A binder that meets the edge of a β-strand faces two chemical tasks: pairing with exposed backbone groups, and accommodating the side chains around them. On the HTH LytTR-type domain-containing protein of Arcticibacterium luteifluviistationis, those side chains were a mixture of aliphatic groups, aromatic rings and lysines, and the binder was a nanobody. All structures and effects on binding described here were a prediction model's estimates, and none was measured.

Target sequence: MKILNQPKFLNQTEPSMISHLQASSNYTVLTMKNGKKLISAYHLKTFEILFSDEDFIRINRANLVNSSFIKRTVLSDHGIYIQLKNKEEILIPRRRKAMLQEKYPNLFTTSQTTL

Starting nanobody: QVQLQESGGGLVQPGGSLRLSCAASGLTPSTNGMGWFRQAPGKEREFVAMIMLRGGFTDYADSVKGRFTISRDNGKNTVYLQMDSLKPEDTAVYYCAANSGKIYYYTDPDEYDSWGQGTQVTVSS

Predicted structure:
Amino acid sequence: MKILNQPKFLNQTEPSMISHLQASSNYTVLTMKNGKKLISAYHLKTFEILFSDEDFIRINRANLVNSSFIKRTVLSDHGIYIQLKNKEEILIPRRRKAMLQEKYPNLFTTSQTTL
Amino acid sequence: QVQLQESGGGLVQPGGSLRLSCAASGLTPSTNGMGWFRQAPGKEREFVAMIMLRGGFTDYADSVKGRFTISRDNGKNTVYLQMDSLKPEDTAVYYCAANSGKIYYYTDPDEYDSWGQGTQVTVSS
Repeated sequence: MKILNQPKFLNQTEPSMISHLQASSNYTVLTMKNGKKLISAYHLKTFEILFSDEDFIRINRANLVNSSFIKRTVLSDHGIYIQLKNKEEILIPRRRKAMLQEKYPNLFTTSQTTL
Repeated sequence: QVQLQESGGGLVQPGGSLRLSCAASGLTPSTNGMGWFRQAPGKEREFVAMIMLRGGFTDYADSVKGRFTISRDNGKNTVYLQMDSLKPEDTAVYYCAANSGKIYYYTDPDEYDSWGQGTQVTVSS
């Protein structure tokens, strides 16, 4: 998978090496499964398109997550969030819940209720 | 062609503070990020902090979060490292570094293409 003008690193990186991507300011931060972090001037949307044939899920405006790195989905009185294997938590916006359930039903089959 | 000059190192007691400066010249529009690394005797260089020159993104090594602050002057080519609550473990030569790539592992010193000469910081009782 290749986009013109992208760094050579992206041509040599297996998407499975990435745990998640986060938009931050004008940048995208990629966290690798080994804990190393990259900073990229490419927008998160660019990576969403690049990885469209991979098991990545756009949770919200700022977060694109490798489904293999999701530990669980948590349902609570205060909202619904994804817990990653590194214990980081990502909010599922209410407006995205229905679409995420339809497109990724397995994301919600292992949910925990904290009520 | 990027040239980096550190200053502000010295001897300080535990709990003290120092402010390091990195004066940069020859920066090009392709220069995107700058960082601080440190190396204690007999150890590998380790990441301390970084700042992207546009947009203001910063990150820190876990060992210095909450104690160190990286910043830059508006309109000047100077990056600072404010070091508070210094510990003996912070003793090292501190290096300023710059990267001109659009994507890079910012915690890896091998990803930086320009380096300063270093400034010694010694935290001793």

Residues were numbered sequentially along each chain, without an antibody numbering scheme. In the starting complex, the nanobody's CDR3 ran alongside the target, with Tyr106, Tyr104 and Lys102 forming backbone hydrogen bonds to target Lys37, Ile39 and Ala41, respectively. Met52 and Phe57 of CDR2 lay against target Ile39 and its neighbours. Each mutant was made from the baseline, the best design up to that point, and compared with it.

The first mutant changed glycine 55 to tyrosine, phenylalanine 57 to glutamate and isoleucine 103 to valine. Predicted binding was reduced, and no reliable complex emerged. Phe57 had covered target Ser24, Val29 and Ile39, a largely nonpolar patch probably ill suited to a carboxylate. Valine also offered less surface than Ile103 to target Phe9 and Leu38, so the cause remained ambiguous.

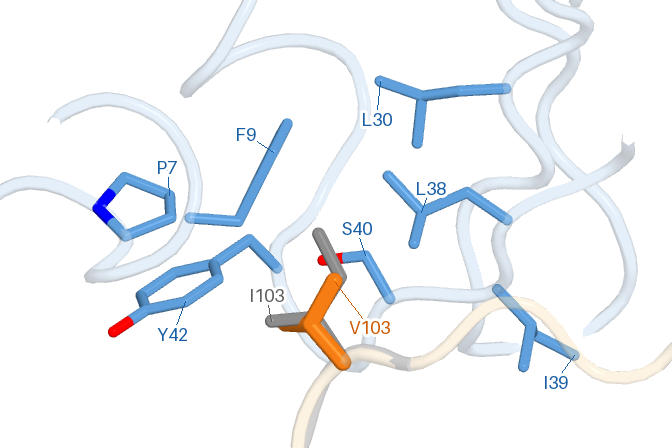
Isoleucine 103 to valine near target Phe9, Leu38 and Ser40, with the old side chain gray, the new one orange and target residues blue. Throughout, dashed lines are the polar contacts of just the one model drawn; the text follows the consensus of the predictions, so the two can differ.

Changing phenylalanine 57 to tyrosine and tyrosine 105 to phenylalanine left predicted binding essentially unchanged. Both rings kept their partners, which for position 105 were target Met32, Lys36 and Leu38. The hydroxyl seemed to matter little at either site, and the baseline was retained.

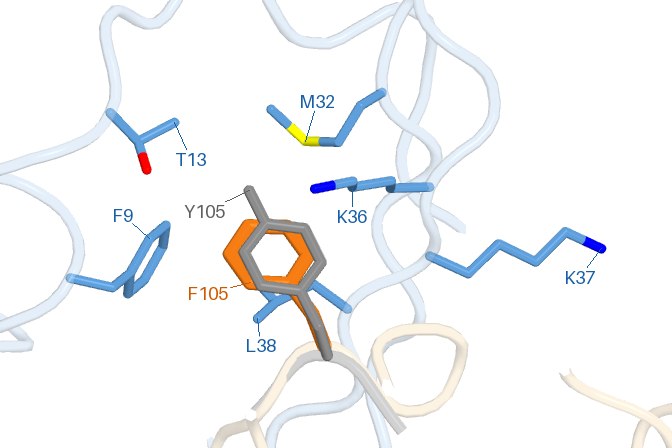
Tyrosine 105 to phenylalanine near target Met32, Lys36 and Leu38.

A CDR3 mutant combined isoleucine 103 to tryptophan, tyrosine 104 to methionine and tyrosine 105 to histidine. It reduced predicted binding and could not be placed with confidence. Tryptophan may have crowded target Phe9 and Leu38, or the loss of two tyrosines may have weakened packing along the strand.

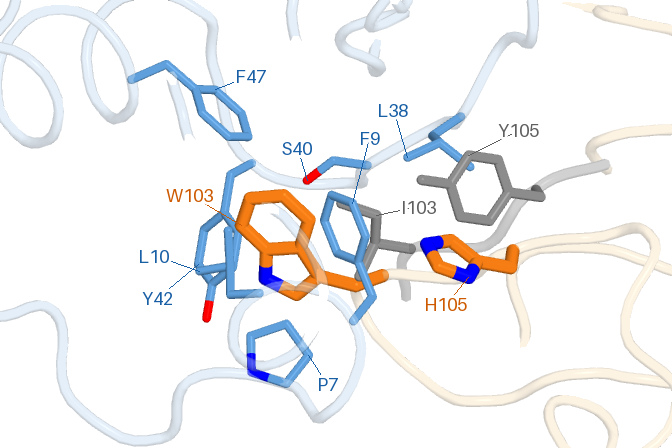
Isoleucine 103 to tryptophan and tyrosine 105 to histidine near target Phe9, Leu38 and Ser40.

With tyrosine 104 to leucine and tyrosine 106 to glutamate, predicted binding was also reduced, and the binding geometry became uncertain. Tyr106 had rested on target Lys37, Leu38 and Ile39. A glutamate might attract the lysine, but would replace that nonpolar contact poorly.

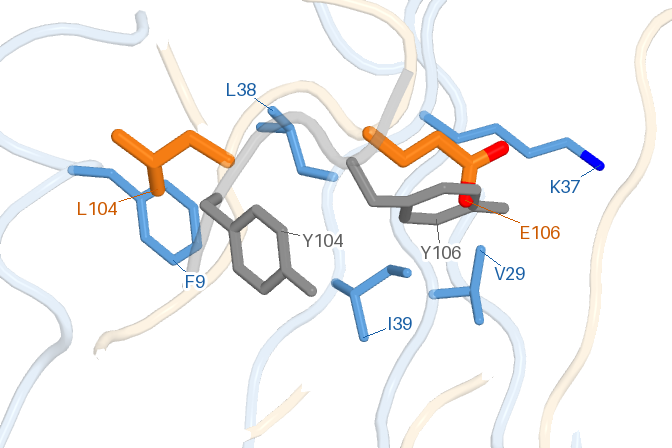
Tyrosine 104 to leucine and tyrosine 106 to glutamate near target Lys37, Leu38 and Ile39.

In CDR2, arginine 54 to leucine and glycine 55 to phenylalanine improved predicted binding. Arg54 had made a backbone hydrogen bond to target Tyr27, which Leu54 only grazed. Phe55 now supplied such a bond and lay against target Asn26 and Tyr27, where glycine had offered almost nothing. This added packing plausibly outweighed the loss of a salt bridge between nanobody Asp59 and target Lys37. The mutant became the baseline.

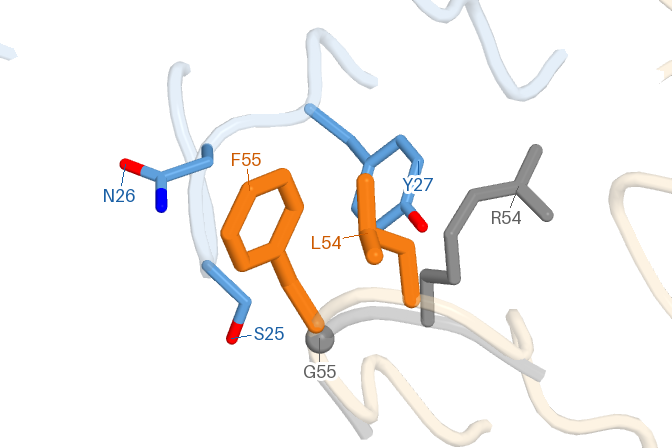
Glycine 55 to phenylalanine and arginine 54 to leucine near target Asn26 and Tyr27.

Methionine 52 to isoleucine, phenylalanine 55 to glycine and phenylalanine 57 to glycine together reduced predicted binding sharply, leaving no dependable model of the complex. All three original side chains had touched target Tyr27. Removing two rings presumably stripped away much of the CDR2 contact surface.

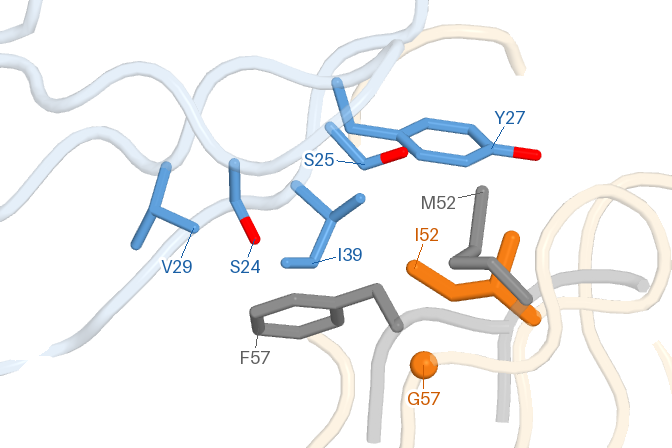
Phenylalanine 57 to glycine and methionine 52 to isoleucine near target Tyr27, Val29 and Ile39.

Predicted binding improved with asparagine 99 to threonine, lysine 102 to isoleucine and tyrosine 104 to phenylalanine, and all three were carried forward. The contacts did not explain the gain. Position 99 stayed clear of the target, while 102 and 104 kept their backbone bonds and their packing against target Tyr42 and Ile39, respectively. Isoleucine and phenylalanine both favor extended strands, which may have helped.

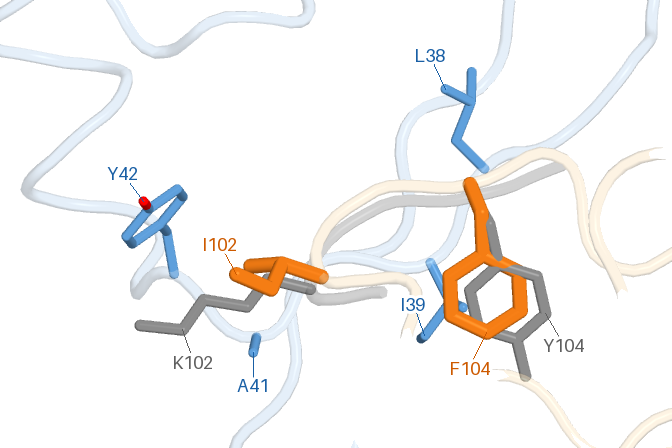
Lysine 102 to isoleucine and tyrosine 104 to phenylalanine near target Ile39, Ala41 and Tyr42.

Another mutant carried threonine 31 to aspartate in CDR1, with aspartate 110 to asparagine and glutamate 111 to glycine in CDR3. It improved predicted binding and became the baseline. Unlike threonine, Asp31 reached target Tyr27, packing against it and forming a hydrogen bond. Positions 110 and 111 made no lasting contact before or after. Nanobody Ile103 lost touch with target Tyr42, but target Lys37 gained a salt bridge from Asp59 and hydrogen bonds to its backbone from Tyr106 and Thr107. The benefit could not be assigned to one mutation.

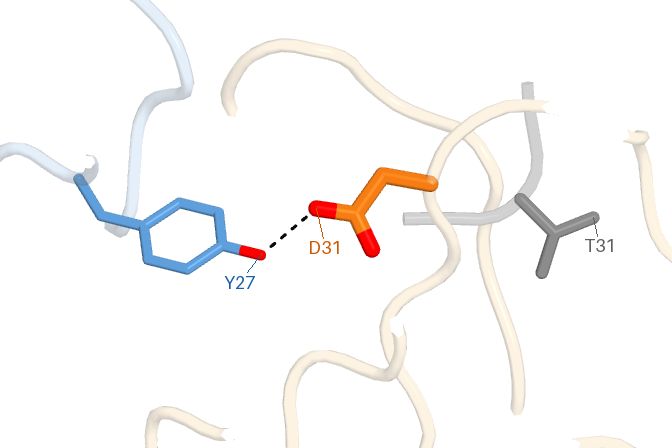
Threonine 31 to aspartate beside target Tyr27, with the old binder superimposed on the new pose.

Leucine 54 to glycine, tyrosine 105 to tryptophan and threonine 107 to serine greatly reduced predicted binding. The contacts gave little hint why: position 54 remained marginal, Trp105 added target Lys37 to its partners, and Ser107 kept the bond to that lysine's backbone. A looser CDR2 or a strained fit of the indole were possible causes.

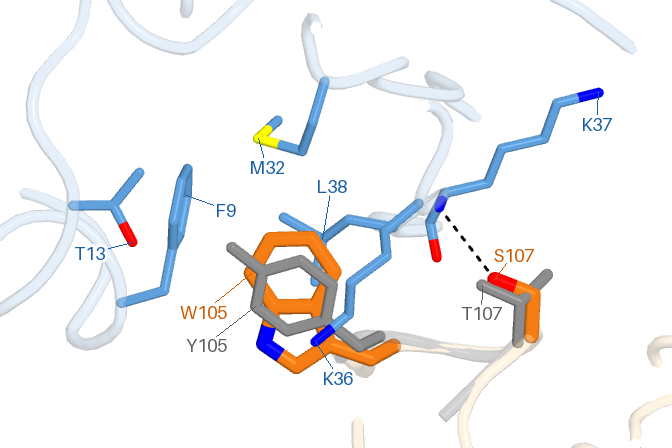
Tyrosine 105 to tryptophan and threonine 107 to serine near target Met32, Lys36, Lys37 and Leu38.

Combining phenylalanine 104 to arginine, tyrosine 105 to phenylalanine and aspartate 108 to serine reduced predicted binding. Arg104 hydrogen-bonded to target Gln12, but the packing and backbone pairing with target Ile39 disappeared. Phe105 lost contact with target Met32, Ser108 could not keep aspartate's salt bridge to target Lys36, and nanobody Phe55 lost its bond to target Tyr27. One new polar contact apparently could not repay these losses.

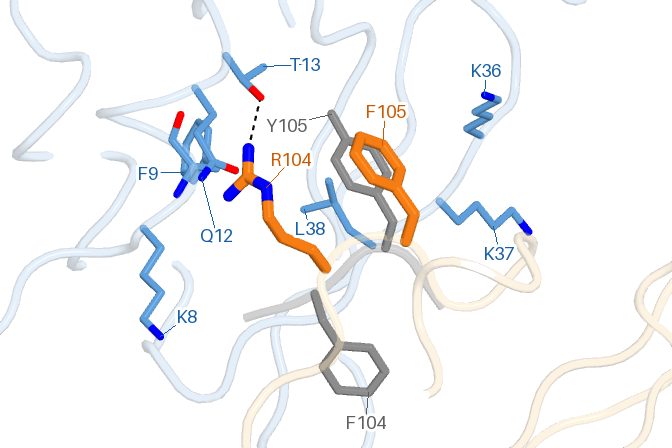
Tyrosine 105 to phenylalanine and phenylalanine 104 to arginine near target Gln12, Lys36 and Leu38.

For leucine 54 to arginine with phenylalanine 55 to isoleucine, predicted binding was reduced. Position 54 remained peripheral. Ile55 still touched target Asn26 and Tyr27 but lacked the backbone hydrogen bond, suggesting that a flat ring seated the loop better than a branched chain.

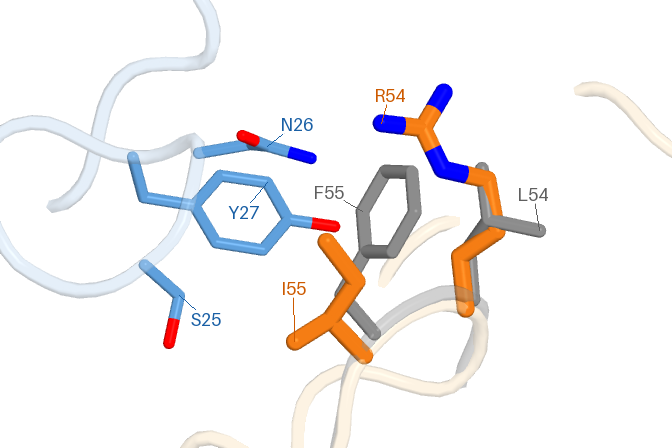
Phenylalanine 55 to isoleucine and leucine 54 to arginine near target Asn26 and Tyr27.

A large reduction in predicted binding followed aspartate 31 to tyrosine, tyrosine 105 to asparagine and tyrosine 106 to phenylalanine. No trustworthy complex was obtained. The mutant gave up both the carboxylate that had bonded to target Tyr27 and the ring that had covered target Met32 and Leu38. The conservative mutation at 106 could not be judged separately.

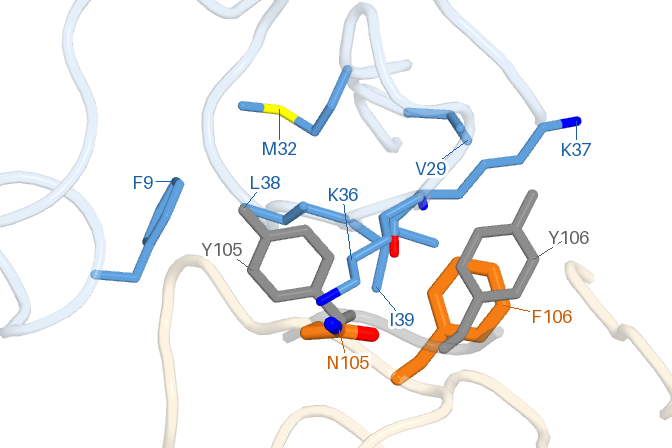
Tyrosine 106 to phenylalanine and tyrosine 105 to asparagine near target Met32, Lys37, Leu38 and Ile39.

Phenylalanine 55 to aspartate and phenylalanine 57 to glycine strongly reduced predicted binding, and the nanobody found no well-defined position. As with the earlier double glycine, losing both rings probably left target Tyr27 and Val29 poorly covered.

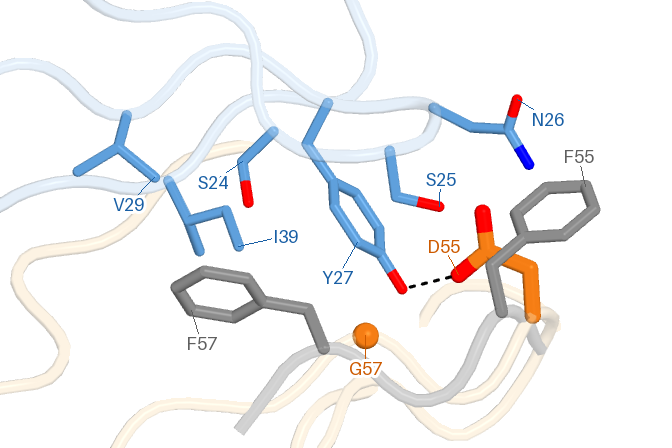
Phenylalanine 55 to aspartate and phenylalanine 57 to glycine near target Asn26, Tyr27 and Val29.

Changing phenylalanine 104 to asparagine, tyrosine 105 to glutamine and tyrosine 106 to aspartate reduced predicted binding severely, without a credible docked structure. These polar residues could in principle make the same backbone bonds. The result suggested that pairing also needed side chains able to cover target Leu38 and Ile39.

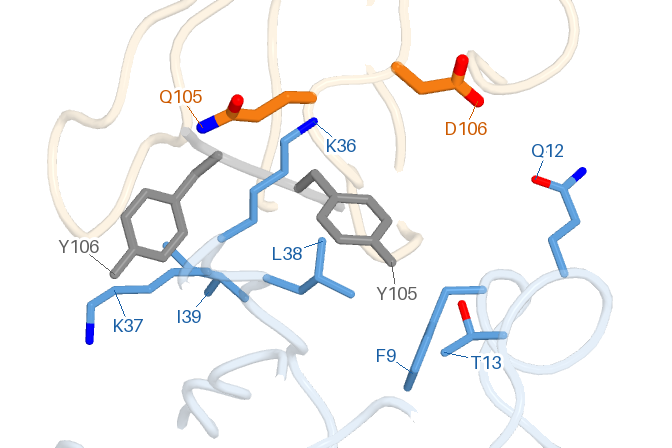
Tyrosine 105 to glutamine and tyrosine 106 to aspartate near target Lys37, Leu38 and Ile39.

The same positions were changed by phenylalanine 104 to isoleucine, tyrosine 105 to tryptophan and tyrosine 106 to valine. Predicted binding was reduced, although the complex and its backbone pairing survived. Trp105 added a hydrogen bond to target Gln12, and nearby nanobody residues gained contacts, but Val106 no longer reached target Val29. Hydrophobic residues seemed enough to hold the strand, while the original rings fitted better.

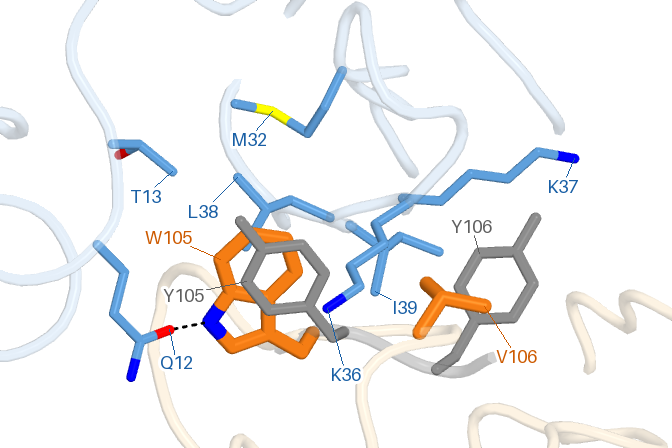
Tyrosine 105 to tryptophan and tyrosine 106 to valine near target Gln12, Lys37, Leu38 and Ile39.

A single CDR3 mutation, glycine 101 to aspartate, improved predicted binding and gave a new baseline. Glycine had made no stable contact, whereas Asp101 formed a salt bridge with target Lys8. Nanobody Ile102 and Ile103 also settled against target Gln6, and Ile102 against target Ala41. The gain belonged to this mutation, probably through charge pairing and closer packing.

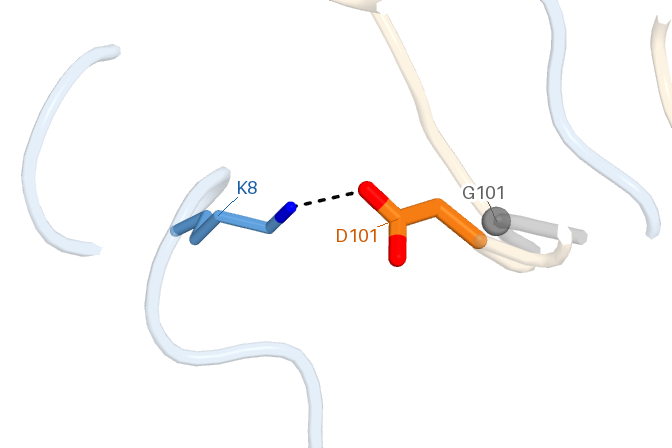
Glycine 101 to aspartate beside target Lys8.

Methionine 50 to serine, in CDR2, reduced predicted binding dramatically. Met50 had only brushed target Ile39, and serine made no persistent contact. Yet nanobody Asp31 lost its hold on target Tyr27, and Phe55 lost its hydrogen bond there. The methionine probably supported the binding loops from beneath. The baseline was kept.

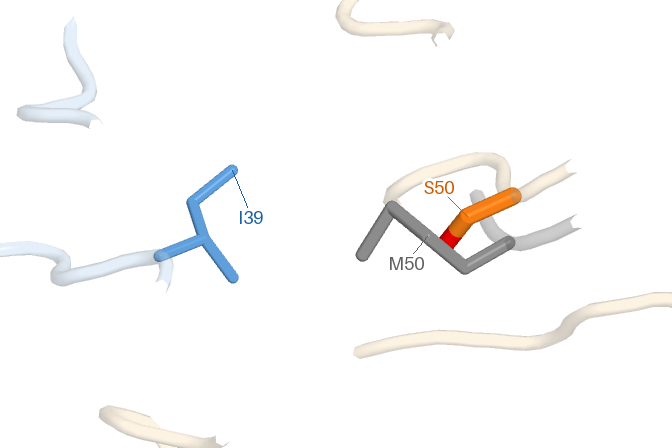
Methionine 50 to serine near target Ile39.

The best design overall was the Asp101 mutant, which also carried Asp31, Leu54, Phe55, Thr99, Ile102, Phe104, Asn110 and Gly111. Its interface was modelled with confidence, and its predicted binding was greatly improved over the start.

Final nanobody: QVQLQESGGGLVQPGGSLRLSCAASGLTPSDNGMGWFRQAPGKEREFVAMIMLLFGFTDYADSVKGRFTISRDNGKNTVYLQMDSLKPEDTAVYYCAATSDIIFYYTDPNGYDSWGQGTQVTVSS

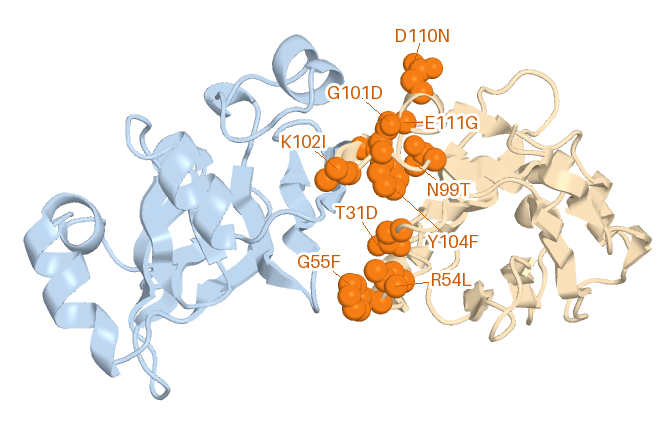
The final complex, with the target pale blue, the nanobody pale orange and side chains that differ from the start as orange spheres.

The predictions favored a CDR3 paired with the backbone of target Lys37, Ile39 and Ala41, bearing isoleucines at 102 and 103 and six-membered aromatic rings at 104 to 106. Around target Tyr27, they favored nanobody Met52, rings at 55 and 57, and a hydrogen-bonding aspartate at 31, with Met50 retained as likely support. Carboxylates suited the lysines: nanobody Asp101 and Asp113 met target Lys8, Asp108 met target Lys36, and Asp59 met target Lys37. The predictions disfavored shrinking Met50 to serine and, in combined mutants, tryptophan at 105 or glycine, polar or charged residues in place of the interface rings.